The binder, an antibody Fv, covers a largely acidic surface of an ArsR family transcriptional regulator from Negativicutes. Its heavy chain lies across the target's strands and a neighbouring loop, while its light chain meets a helix. Nothing here has been tested at the bench: the structures and all effects on binding are a model's predictions.

Target sequence: MKDLAQIFKALGDETRLEIVKMLRGRQLCVCEIMDAFKLSQPAISHHLKILRQAGVIDDAKEGKWVFYSLNPEAFRLIEAFLTQIRRLDEGEARRRPCSPYQIQQEEEEE

Starting design: VH: QVQLVQSGAEVKKPGASVKVSCKASGYTFTFYRMHWVRQAPGQGLEWMGYIYPNRDNTKYNEKFRGKATMTSDTSASTAYMELSSLRSDDTAVYYCARTGHGSLVLAYWGQGTTVTVSS VL: DIVMTQSPSTLSASVGDRVTITCKASQDVLKYLAWYQQKPGKAPKLLISDAKTLQSGVPSRFSGSGSGTEFTLTISSLQPDDFATYFCQQYLMSPLTFGQGTKLEIK

Predicted structure:
């Protein structure tokens, strides 16, 4: 659950979502990623670090170059979680009505 | 053409250790996790864990934690698995395997290394 | 751990038969189910990924179906090359787990 929260935090950014989309089926270096954005290299590298530290992407060296690719384990974890939540939502319908007034006099606002 | 070539068969006595190697070719070794799977005689397949060579990140099936140690040598494009304190029930064929690109399924397999532990 | 249970454990069949192997997961594994073929003395060979996706070079007589907790491998017209042991494997959760295997024998 802690790992999953870090994954969601890392994906909660428009630029990082676009980087993830770029990496679909590819292995790219920083310069190739930068070509798609109007951001400085330090800004792109910052986003990549966040994604890597959360386990959303992998980095790997080939010679002097560093390449980035998606880590499919992260997306498996997301899908497993969302399916578990959807399954709870698909449980047998509750037949008992809920009333906001059943316990309303016991709440305190402070 | 991805190839995984494993070291040869080993015969060991109980209490010894063994180190199985898996030499990779036809792809960039540091880009993919290398998995290890065992198959005891007449038994099914058991996943042991993986190593990601770039950072030597490992993940073990808890059943094999303390028994197996996975390492790699990126300059030789070779993954290793060492089994310690061998017992007769460690007798098995040990496979290395790599996932397909962008995948979690084991698409490429080594030929297997037979480890026999007998007194 | 997710337990994968195959049935039958052994299946005898003749060339030309349609055969079906079933794999049950102890909990929902979505589509994250693979099928492998293994011949004696050989490494497993990946046949099907994502429950239904046939791997390159695998004959079209092989098909996969199912999702969630029940999965089926079907061989529509059995060939001599198909006599082997078949394993299902889930890869939704660690540890990755395999079924115990189904040995397909010539009748």
């Amino acid at each position: 659950m802690k790992d999953l929260a870090q994954i969601f935090k890392a994906l909660g950014d428009e630029t990082r979502l676009e980087i993830v989309k770029m990496l679909r089926g590819r292995q790219l270096c920083v310069c190739e990623i930068m070509d798609a954005f109007k951001l400085s290299q330090p800004a792109i590298s910052h986003h990549l670090k966040i994604l890597r530290q959360a386990g959303v992407i992998d980095d790997a060296k080939e010679g002097k170059w560093v390449f980035y690719s998606l880590n499919p384990e992260a997306f498996r974890l997301i899908e497993a979680f969302l399916t578990q939540i959807r399954r709870l939502d698909e449980g047998e319908a509750r037949r008992r009505p809920c009333s906001p007034y059943q316990i309303q006099q016991e709440e305190e606002e402070e | 053409q991805v190839q995984l070539v494993q070291s040869g068969a080993e015969v060991k006595k109980p209490g010894a250790s063994v180190k199985v190697s898996c030499k990779a070719s036809g792809y960039t070794f540091t880009f993919y996790r290398m998995h290890w799977v065992r198959q005891a005689p007449g038994q099914g397949l058991e996943w042991m864990g993986y190593i990601y060579p770039n950072r030597d990140n490992t993940k073990y099936n808890e059943k094999f934690r303390g028994k197996a140690t996975m390492t790699s040598d990126t300059s030789a494009s070779t993954a290793y698995m060492e089994l310690s304190s061998l017992r007769s029930d460690d007798t098995a064929v040990y496979y290395c395997a790599r996932t397909g690109h962008g995948s979690l399924v084991l698409a490429y397999w080594g030929q297997g290394t037979t480890v026999t532990v007998s007194s | 751990d997710i337990v994968m249970t195959q049935s039958p454990s052994t299946l005898s069949a003749s060339v030309g038969d349609r055969v079906t192997i079933t794999c049950k997961a102890s909990q929902d594994v979505l589509k994250y189910l693979a099928w492998y073929q293994q011949k004696p003395g050989k490494a497993p060979k990946l046949l099907i990924s994502d429950a239904k996706t046939l791997q390159s070079g695998v004959p079209s007589r092989f098909s996969g179906s199912g999702s969630g907790t029940e999965f089926t491998l079907t061989i529509s017209s059995l060939q001599p090359d198909d006599f082997a042991t078949y394993f299902c494997q889930q890869y939704l959760m660690s540890p990755l787990t395999f079924g115990q295997g189904t040995k397909l024998e010539i009748k």

Binder residues carry H: for the heavy chain or L: for the light chain, and residues without a prefix belong to the target. Numbering runs sequentially along each chain and follows no antibody scheme. Each trial modifies the working design, the best so far, and is compared with it.

## Trial 1: H:H101F

In CDR-H3, a histidine resting against Q27 becomes phenylalanine. By the model, the variant is more likely to bind, and it becomes the working design. H:F101 keeps Q27 and also reaches G25 and R26, so the larger, less polar ring probably covers this loop better.

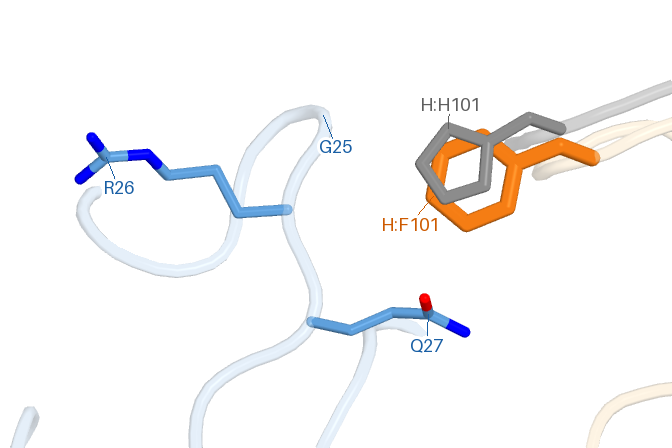
H:H101F beside G25, R26 and Q27, with the old side chain in gray, the new one in orange and target residues in blue. Only one of the repeated predictions is pictured each time, with dashes for its possible hydrogen bonds; some don't hold up in repeat predictions, and the text doesn't count them.

## Trial 2: H:F101L

Leucine replaces the phenylalanine lying over G25, R26 and Q27. The model makes binding less likely, so phenylalanine stays. Leucine touches G25 and Q27 but misses R26, which suggests that a broad, flat ring offers something that hydrophobicity alone does not.

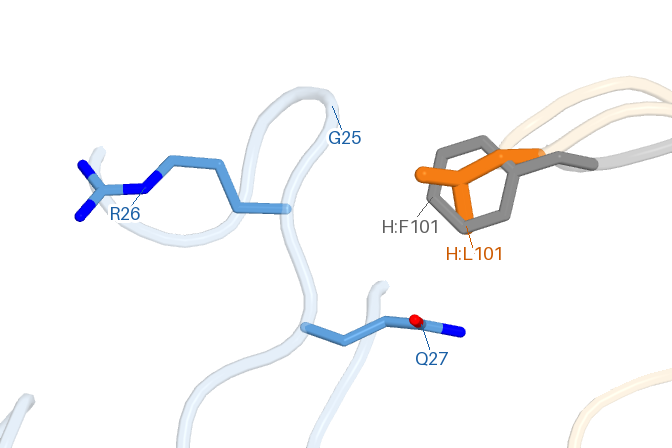
H:F101L with G25, R26 and Q27 of the target.

## Trial 3: H:N57D

This edit puts an acid in place of a CDR-H2 asparagine that has no lasting contact with the target. The predicted chance of binding hardly moves, and the edit is dropped. Aspartate finds no partner either, and presumably sits too far away for its charge to matter.

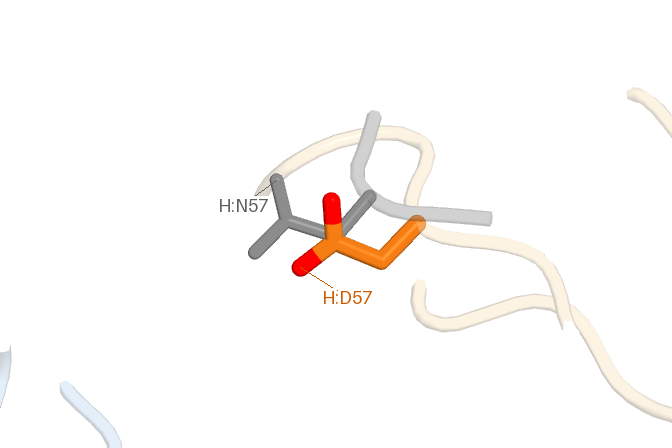
H:N57D, with no target residue near enough to be drawn.

## Trial 4: H:R33Y

The CDR-H1 arginine that forms salt bridges with D58 and E73 changes to tyrosine. This design is less likely to bind, by the model, and is set aside. Tyrosine hydrogen-bonds to N71 and leans on E73, while nearby heavy-chain contacts rearrange. A neutral ring probably cannot make up for the loss of a positive charge between these acids.

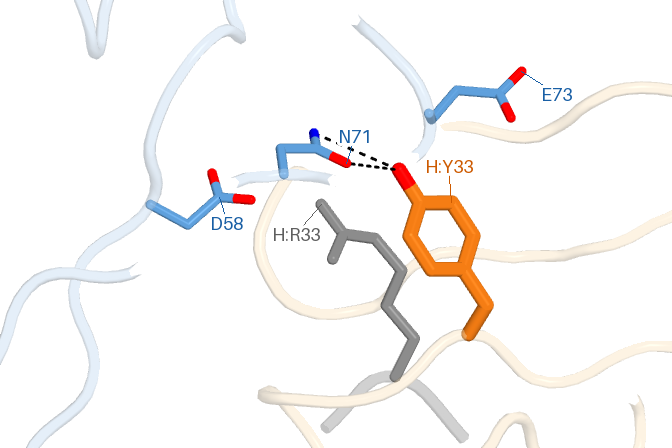
H:R33Y among D58, N71 and E73.

## Trial 5: H:Y50N

H:Y50 in CDR-H2 lies against E73 and hydrogen-bonds to it; here it becomes asparagine. The model finds binding far less likely, and tyrosine is retained. Asparagine only grazes E73, apparently too short to engage it. A new salt bridge from H:K59 to E73 does not rescue the design.

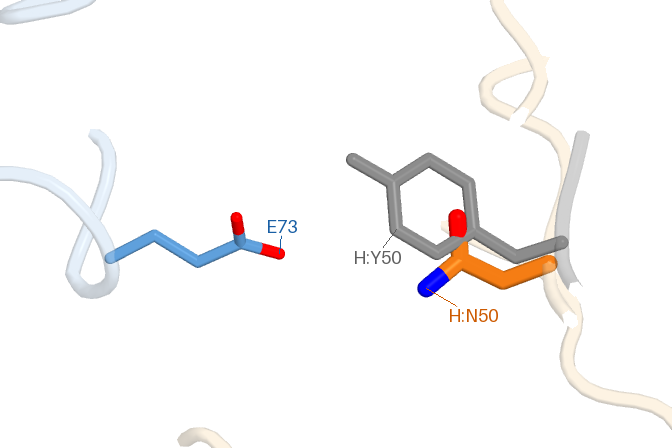
H:Y50N next to E73.

## Trial 6: H:G102D/L:D28T/L:Y91F

Before these edits, H:G102 in CDR-H3 brushes P72, L:D28 in CDR-L1 forms a salt bridge with R87, and L:Y91 in CDR-L3 just reaches R76. The combination is far less likely to bind, by the model, and is discarded. The binder can no longer be placed reliably, so there are no new contacts to read. Crowding near P72 or loss of the R87 pairing could contribute, but no edit can be singled out.

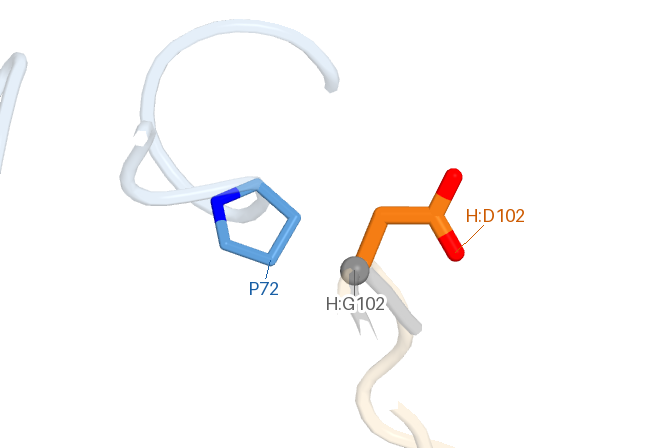
H:G102D shown with P72.

## Trial 7: H:Y50R

Arginine takes the place of the tyrosine that hydrogen-bonds to E73. The model considers the two designs about equally likely to bind, and tyrosine stays. H:R50 forms a salt bridge with E73, while some contacts elsewhere come and go. Together with the asparagine result, this suggests that the position needs a side chain long enough to make a polar contact with E73.

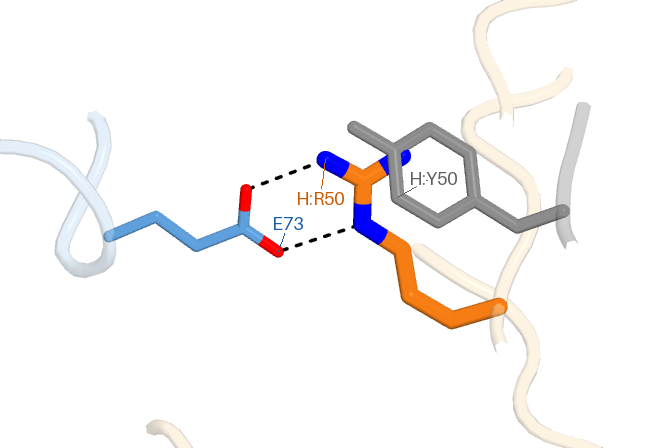
H:Y50R next to E73.

## Trial 8: H:Y52F/H:R55N/H:G100Y

In CDR-H2, H:Y52 rests on D58 and hydrogen-bonds to the D59 backbone, while H:R55 pairs with D59 but sits near the similarly charged R52. H:G100 in CDR-H3 has no regular partner. Binding comes out about as likely as before in the model, and the set is not kept. H:F52 still meets D58 but loses the hydrogen bond, and neither H:N55 nor H:Y100 holds a contact. The edits may each be neutral, or their effects may cancel.

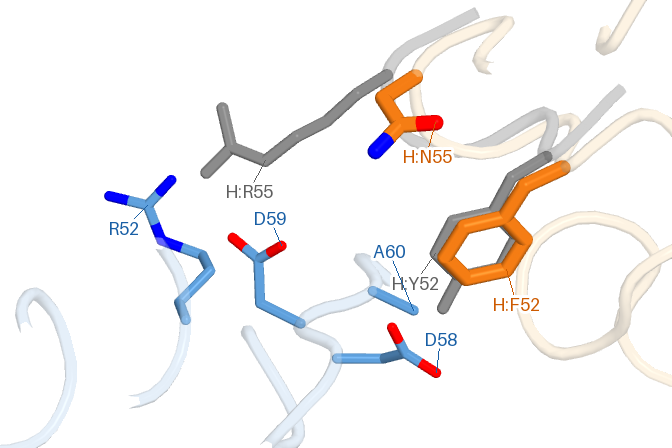
H:Y52F/H:R55N with R52, D58, D59 and A60.

## Trial 9: H:N54H

Histidine replaces a CDR-H2 asparagine that touches A60 and hydrogen-bonds to the backbone and side chain of D59. The modelled likelihood of binding is essentially unchanged, so the working design stands. The ring lies along D59, A60 and K61, and this broader packing may offset the lost hydrogen bonds.

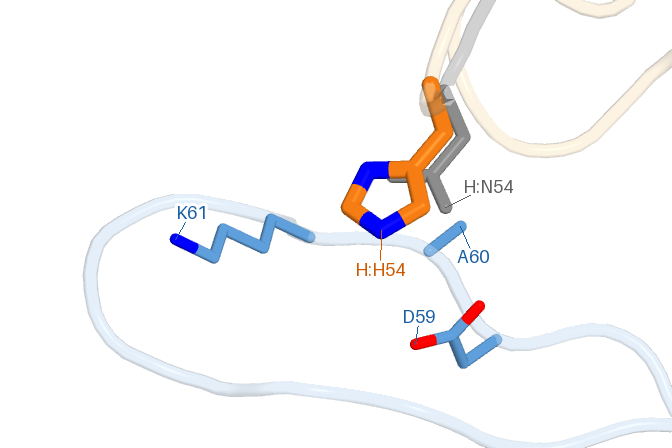
H:N54H alongside D59, A60 and K61.

## Trial 10: H:T28N/H:Y52W/H:L104R

These edits affect the CDR-H1 threonine hydrogen-bonded to E62, the CDR-H2 tyrosine at D58 and D59, and the CDR-H3 leucine nestled against P72, E73 and R76. By the model, binding becomes far less likely, and none is carried forward. No dependable pose emerges. Arginine might be repelled by R76, or tryptophan might crowd the strand, but the trial cannot separate these possibilities.

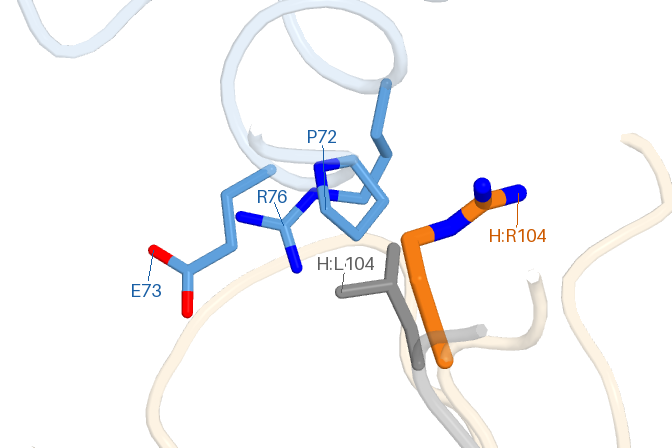
H:L104R near P72, E73 and R76, with the variant laid onto the earlier design's pose.

## Trial 11: H:N54G/H:G100Y/L:S94T

H:N54 hydrogen-bonds to D59 and touches A60, whereas H:G100 and the CDR-L3 residue L:S94 make no persistent contact. With all three changed, the model finds the variant more likely to bind, and it becomes the working design. H:G54 makes a backbone-to-backbone hydrogen bond with K61, L:T94 hydrogen-bonds to E73, and H:Y100 has no steady partner. H:K59 gains a salt bridge to E73, and H:T30 takes over the E62 hydrogen bond from H:T28. Fuller engagement of E73 is a plausible reason, though the gain belongs to the set as a whole.

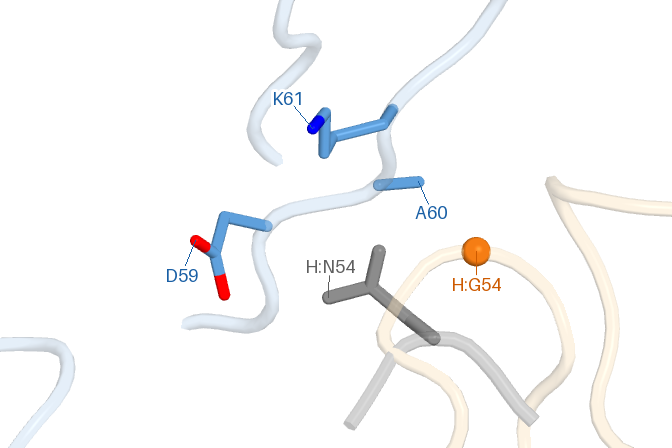
H:N54G alongside D59, A60 and K61.

## Trial 12: L:M93V

A CDR-L3 methionine without a stable target contact becomes valine. The result is neither more nor less likely to bind, by the model, and methionine remains. Valine also stays clear of the target, which probably explains the tolerance.

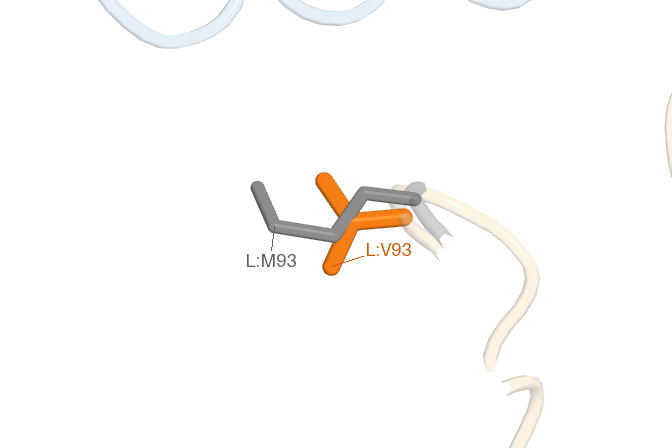
L:M93V, with no target residue close enough to appear.

## Trial 13: L:L92D

Aspartate replaces the CDR-L3 leucine that sits against R76 and A80. The predicted chance of binding falls sharply, so leucine is kept. The model settles on no clear arrangement of the complex. An acid might seem a good partner for R76, but this spot probably needs nonpolar packing, and burying a charge is costly.

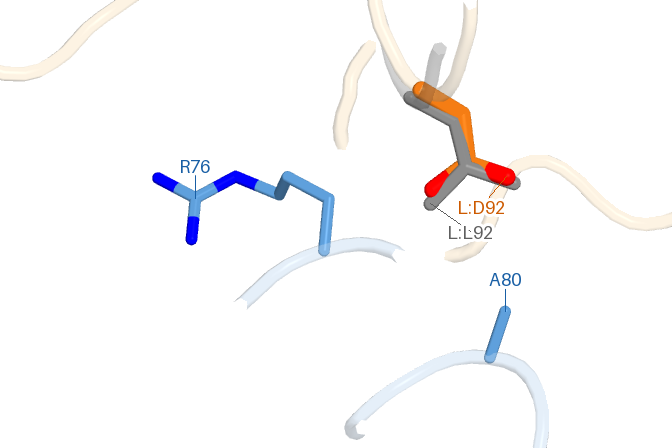
L:L92D near R76 and A80, with the variant superimposed on the earlier design's pose.

## Trial 14: H:G54H

The glycine whose backbone bonds to that of K61 becomes histidine. The model rates binding about as likely either way, and glycine stays. Histidine again spreads over D59, A60 and K61, and H:T30 recovers a hydrogen bond to the K61 backbone. Since histidine matches both asparagine and glycine, glycine alone may not explain the gain in trial 11.

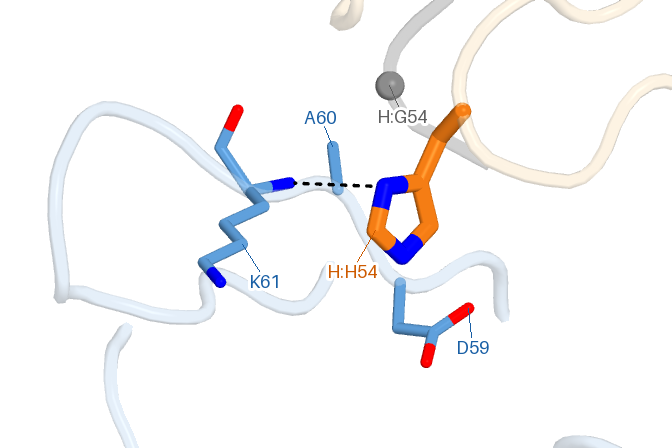
H:G54H alongside D59, A60 and K61.

## Trial 15: H:R55Y/H:S103P/L:L92I

In the working design, H:R55 pairs with D59 close to R52, H:S103 in CDR-H3 skims P72, and L:L92 contacts R76 and A80. The edited design is far less likely to bind, by the model, and is dropped. Its placement is too uncertain for contacts to explain why. Proline could distort CDR-H3, or isoleucine's branching could spoil the fit at the helix, but neither is tested alone.

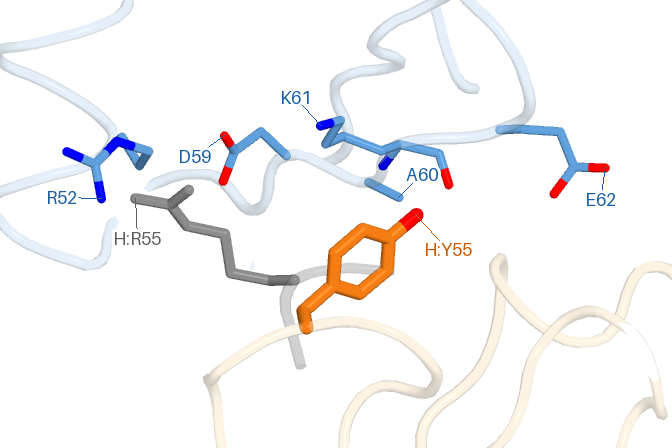
H:R55Y with R52, D59, A60, K61 and E62, the variant overlaid on the earlier design's pose.

## Trial 16: H:R55E

This edit reverses the charge of the arginine lying between its partner D59 and the positive R52. Binding is less likely in the model, and the edit is not adopted. Glutamate forms a salt bridge with R52 and bonds to the D59 backbone, but brings its charge close to D58 and D59. H:Y50 also loses hold of E73. These costs appear to outweigh the new pairing.

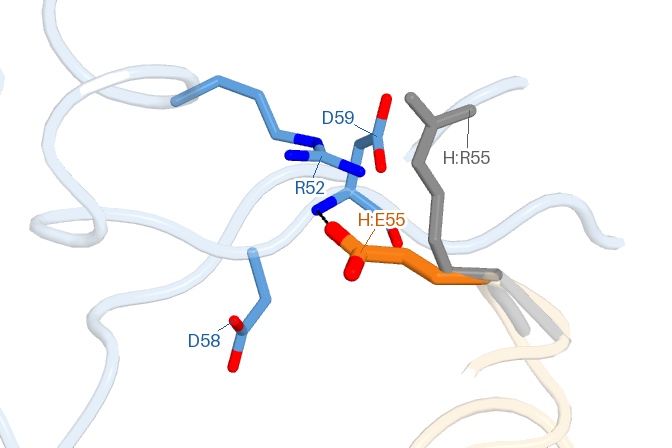
H:R55E among R52, D58 and D59.

## Trial 17: H:Y50H/H:G54D/H:R55E

All three edits fall in CDR-H2, where the old residues engage E73, the K61 backbone and D59, respectively. The model judges this variant far less likely to bind, leaving the working design as it is. H:H50 and H:E55 keep no contact, and H:D54 scarcely reaches K61. Losing the tyrosine's grip on E73 while adding acids beside an acidic strand probably combines the problems of trials 5 and 16.

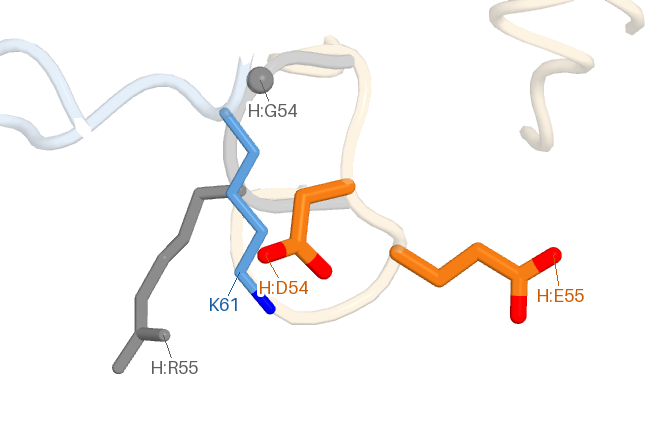
H:G54D/H:R55E near K61, with the old binder laid onto the new pose.

## Trial 18: H:R55N

Asparagine replaces the arginine that bridges to D59 near R52, this time as a lone edit. By the model, the variant is more likely to bind, and the edit is kept. H:N55 rests against D59 and hydrogen-bonds to its side chain and backbone. A neutral amide plausibly satisfies D59 without the repulsion that either charge meets here. The same residue finds no lasting partner in trial 8, so its benefit may depend on its neighbours.

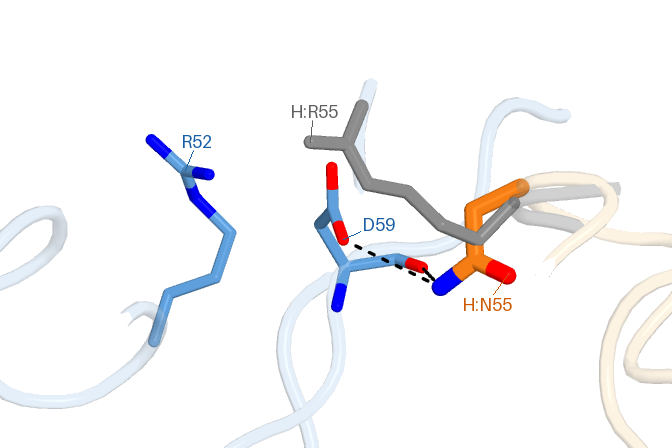
H:R55N with R52 and D59.

## The final design

The best design comes from trial 18 and carries H:N54G/H:R55N/H:G100Y/H:H101F/L:S94T. By the model, it is far more likely to bind than the starting design, and its interface is predicted with confidence.

Final design: VH: QVQLVQSGAEVKKPGASVKVSCKASGYTFTFYRMHWVRQAPGQGLEWMGYIYPGNDNTKYNEKFRGKATMTSDTSASTAYMELSSLRSDDTAVYYCARTYFGSLVLAYWGQGTTVTVSS VL: DIVMTQSPSTLSASVGDRVTITCKASQDVLKYLAWYQQKPGKAPKLLISDAKTLQSGVPSRFSGSGSGTEFTLTISSLQPDDFATYFCQQYLMTPLTFGQGTKLEIK

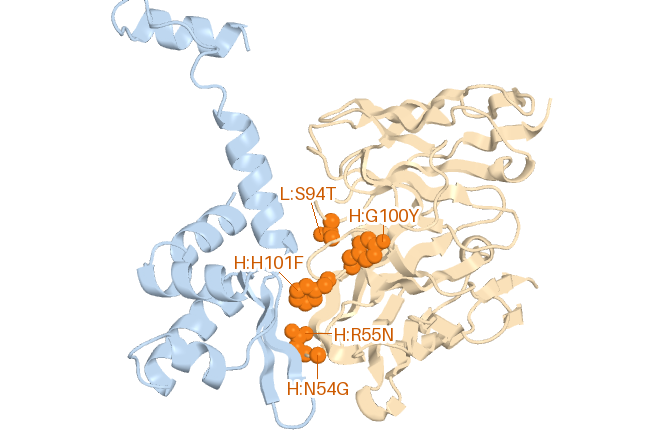
The whole final complex, with the target in pale blue, the binder in pale orange and side chains that differ from the start as orange spheres.

## What this target wants

The predictions favor positive charges and hydrogen-bond donors around D58 and E73. That means arginine at H:33 and a long polar side chain, tyrosine or arginine, at H:50, with H:K59 and L:T94 also meeting E73 in the final model. At H:55, between D59 and R52, neutral asparagine does better than either charge tried.

Around these polar contacts, the predictions favor nonpolar packing: phenylalanine at H:101 on the G25 loop and leucine at L:92 against R76 and A80. H:F31, H:Y52, H:L104, L:L30 and L:Y32 also line the modelled interface, though none is tested alone. H:54, H:57 and L:93 tolerate the single edits tried.

The changes to avoid, by the model, are trading the H:33 arginine for a neutral ring, shortening H:50, giving up the ring at H:101, and placing an acid at H:55 or L:92. A nearby target arginine is not reason enough to add a negative charge.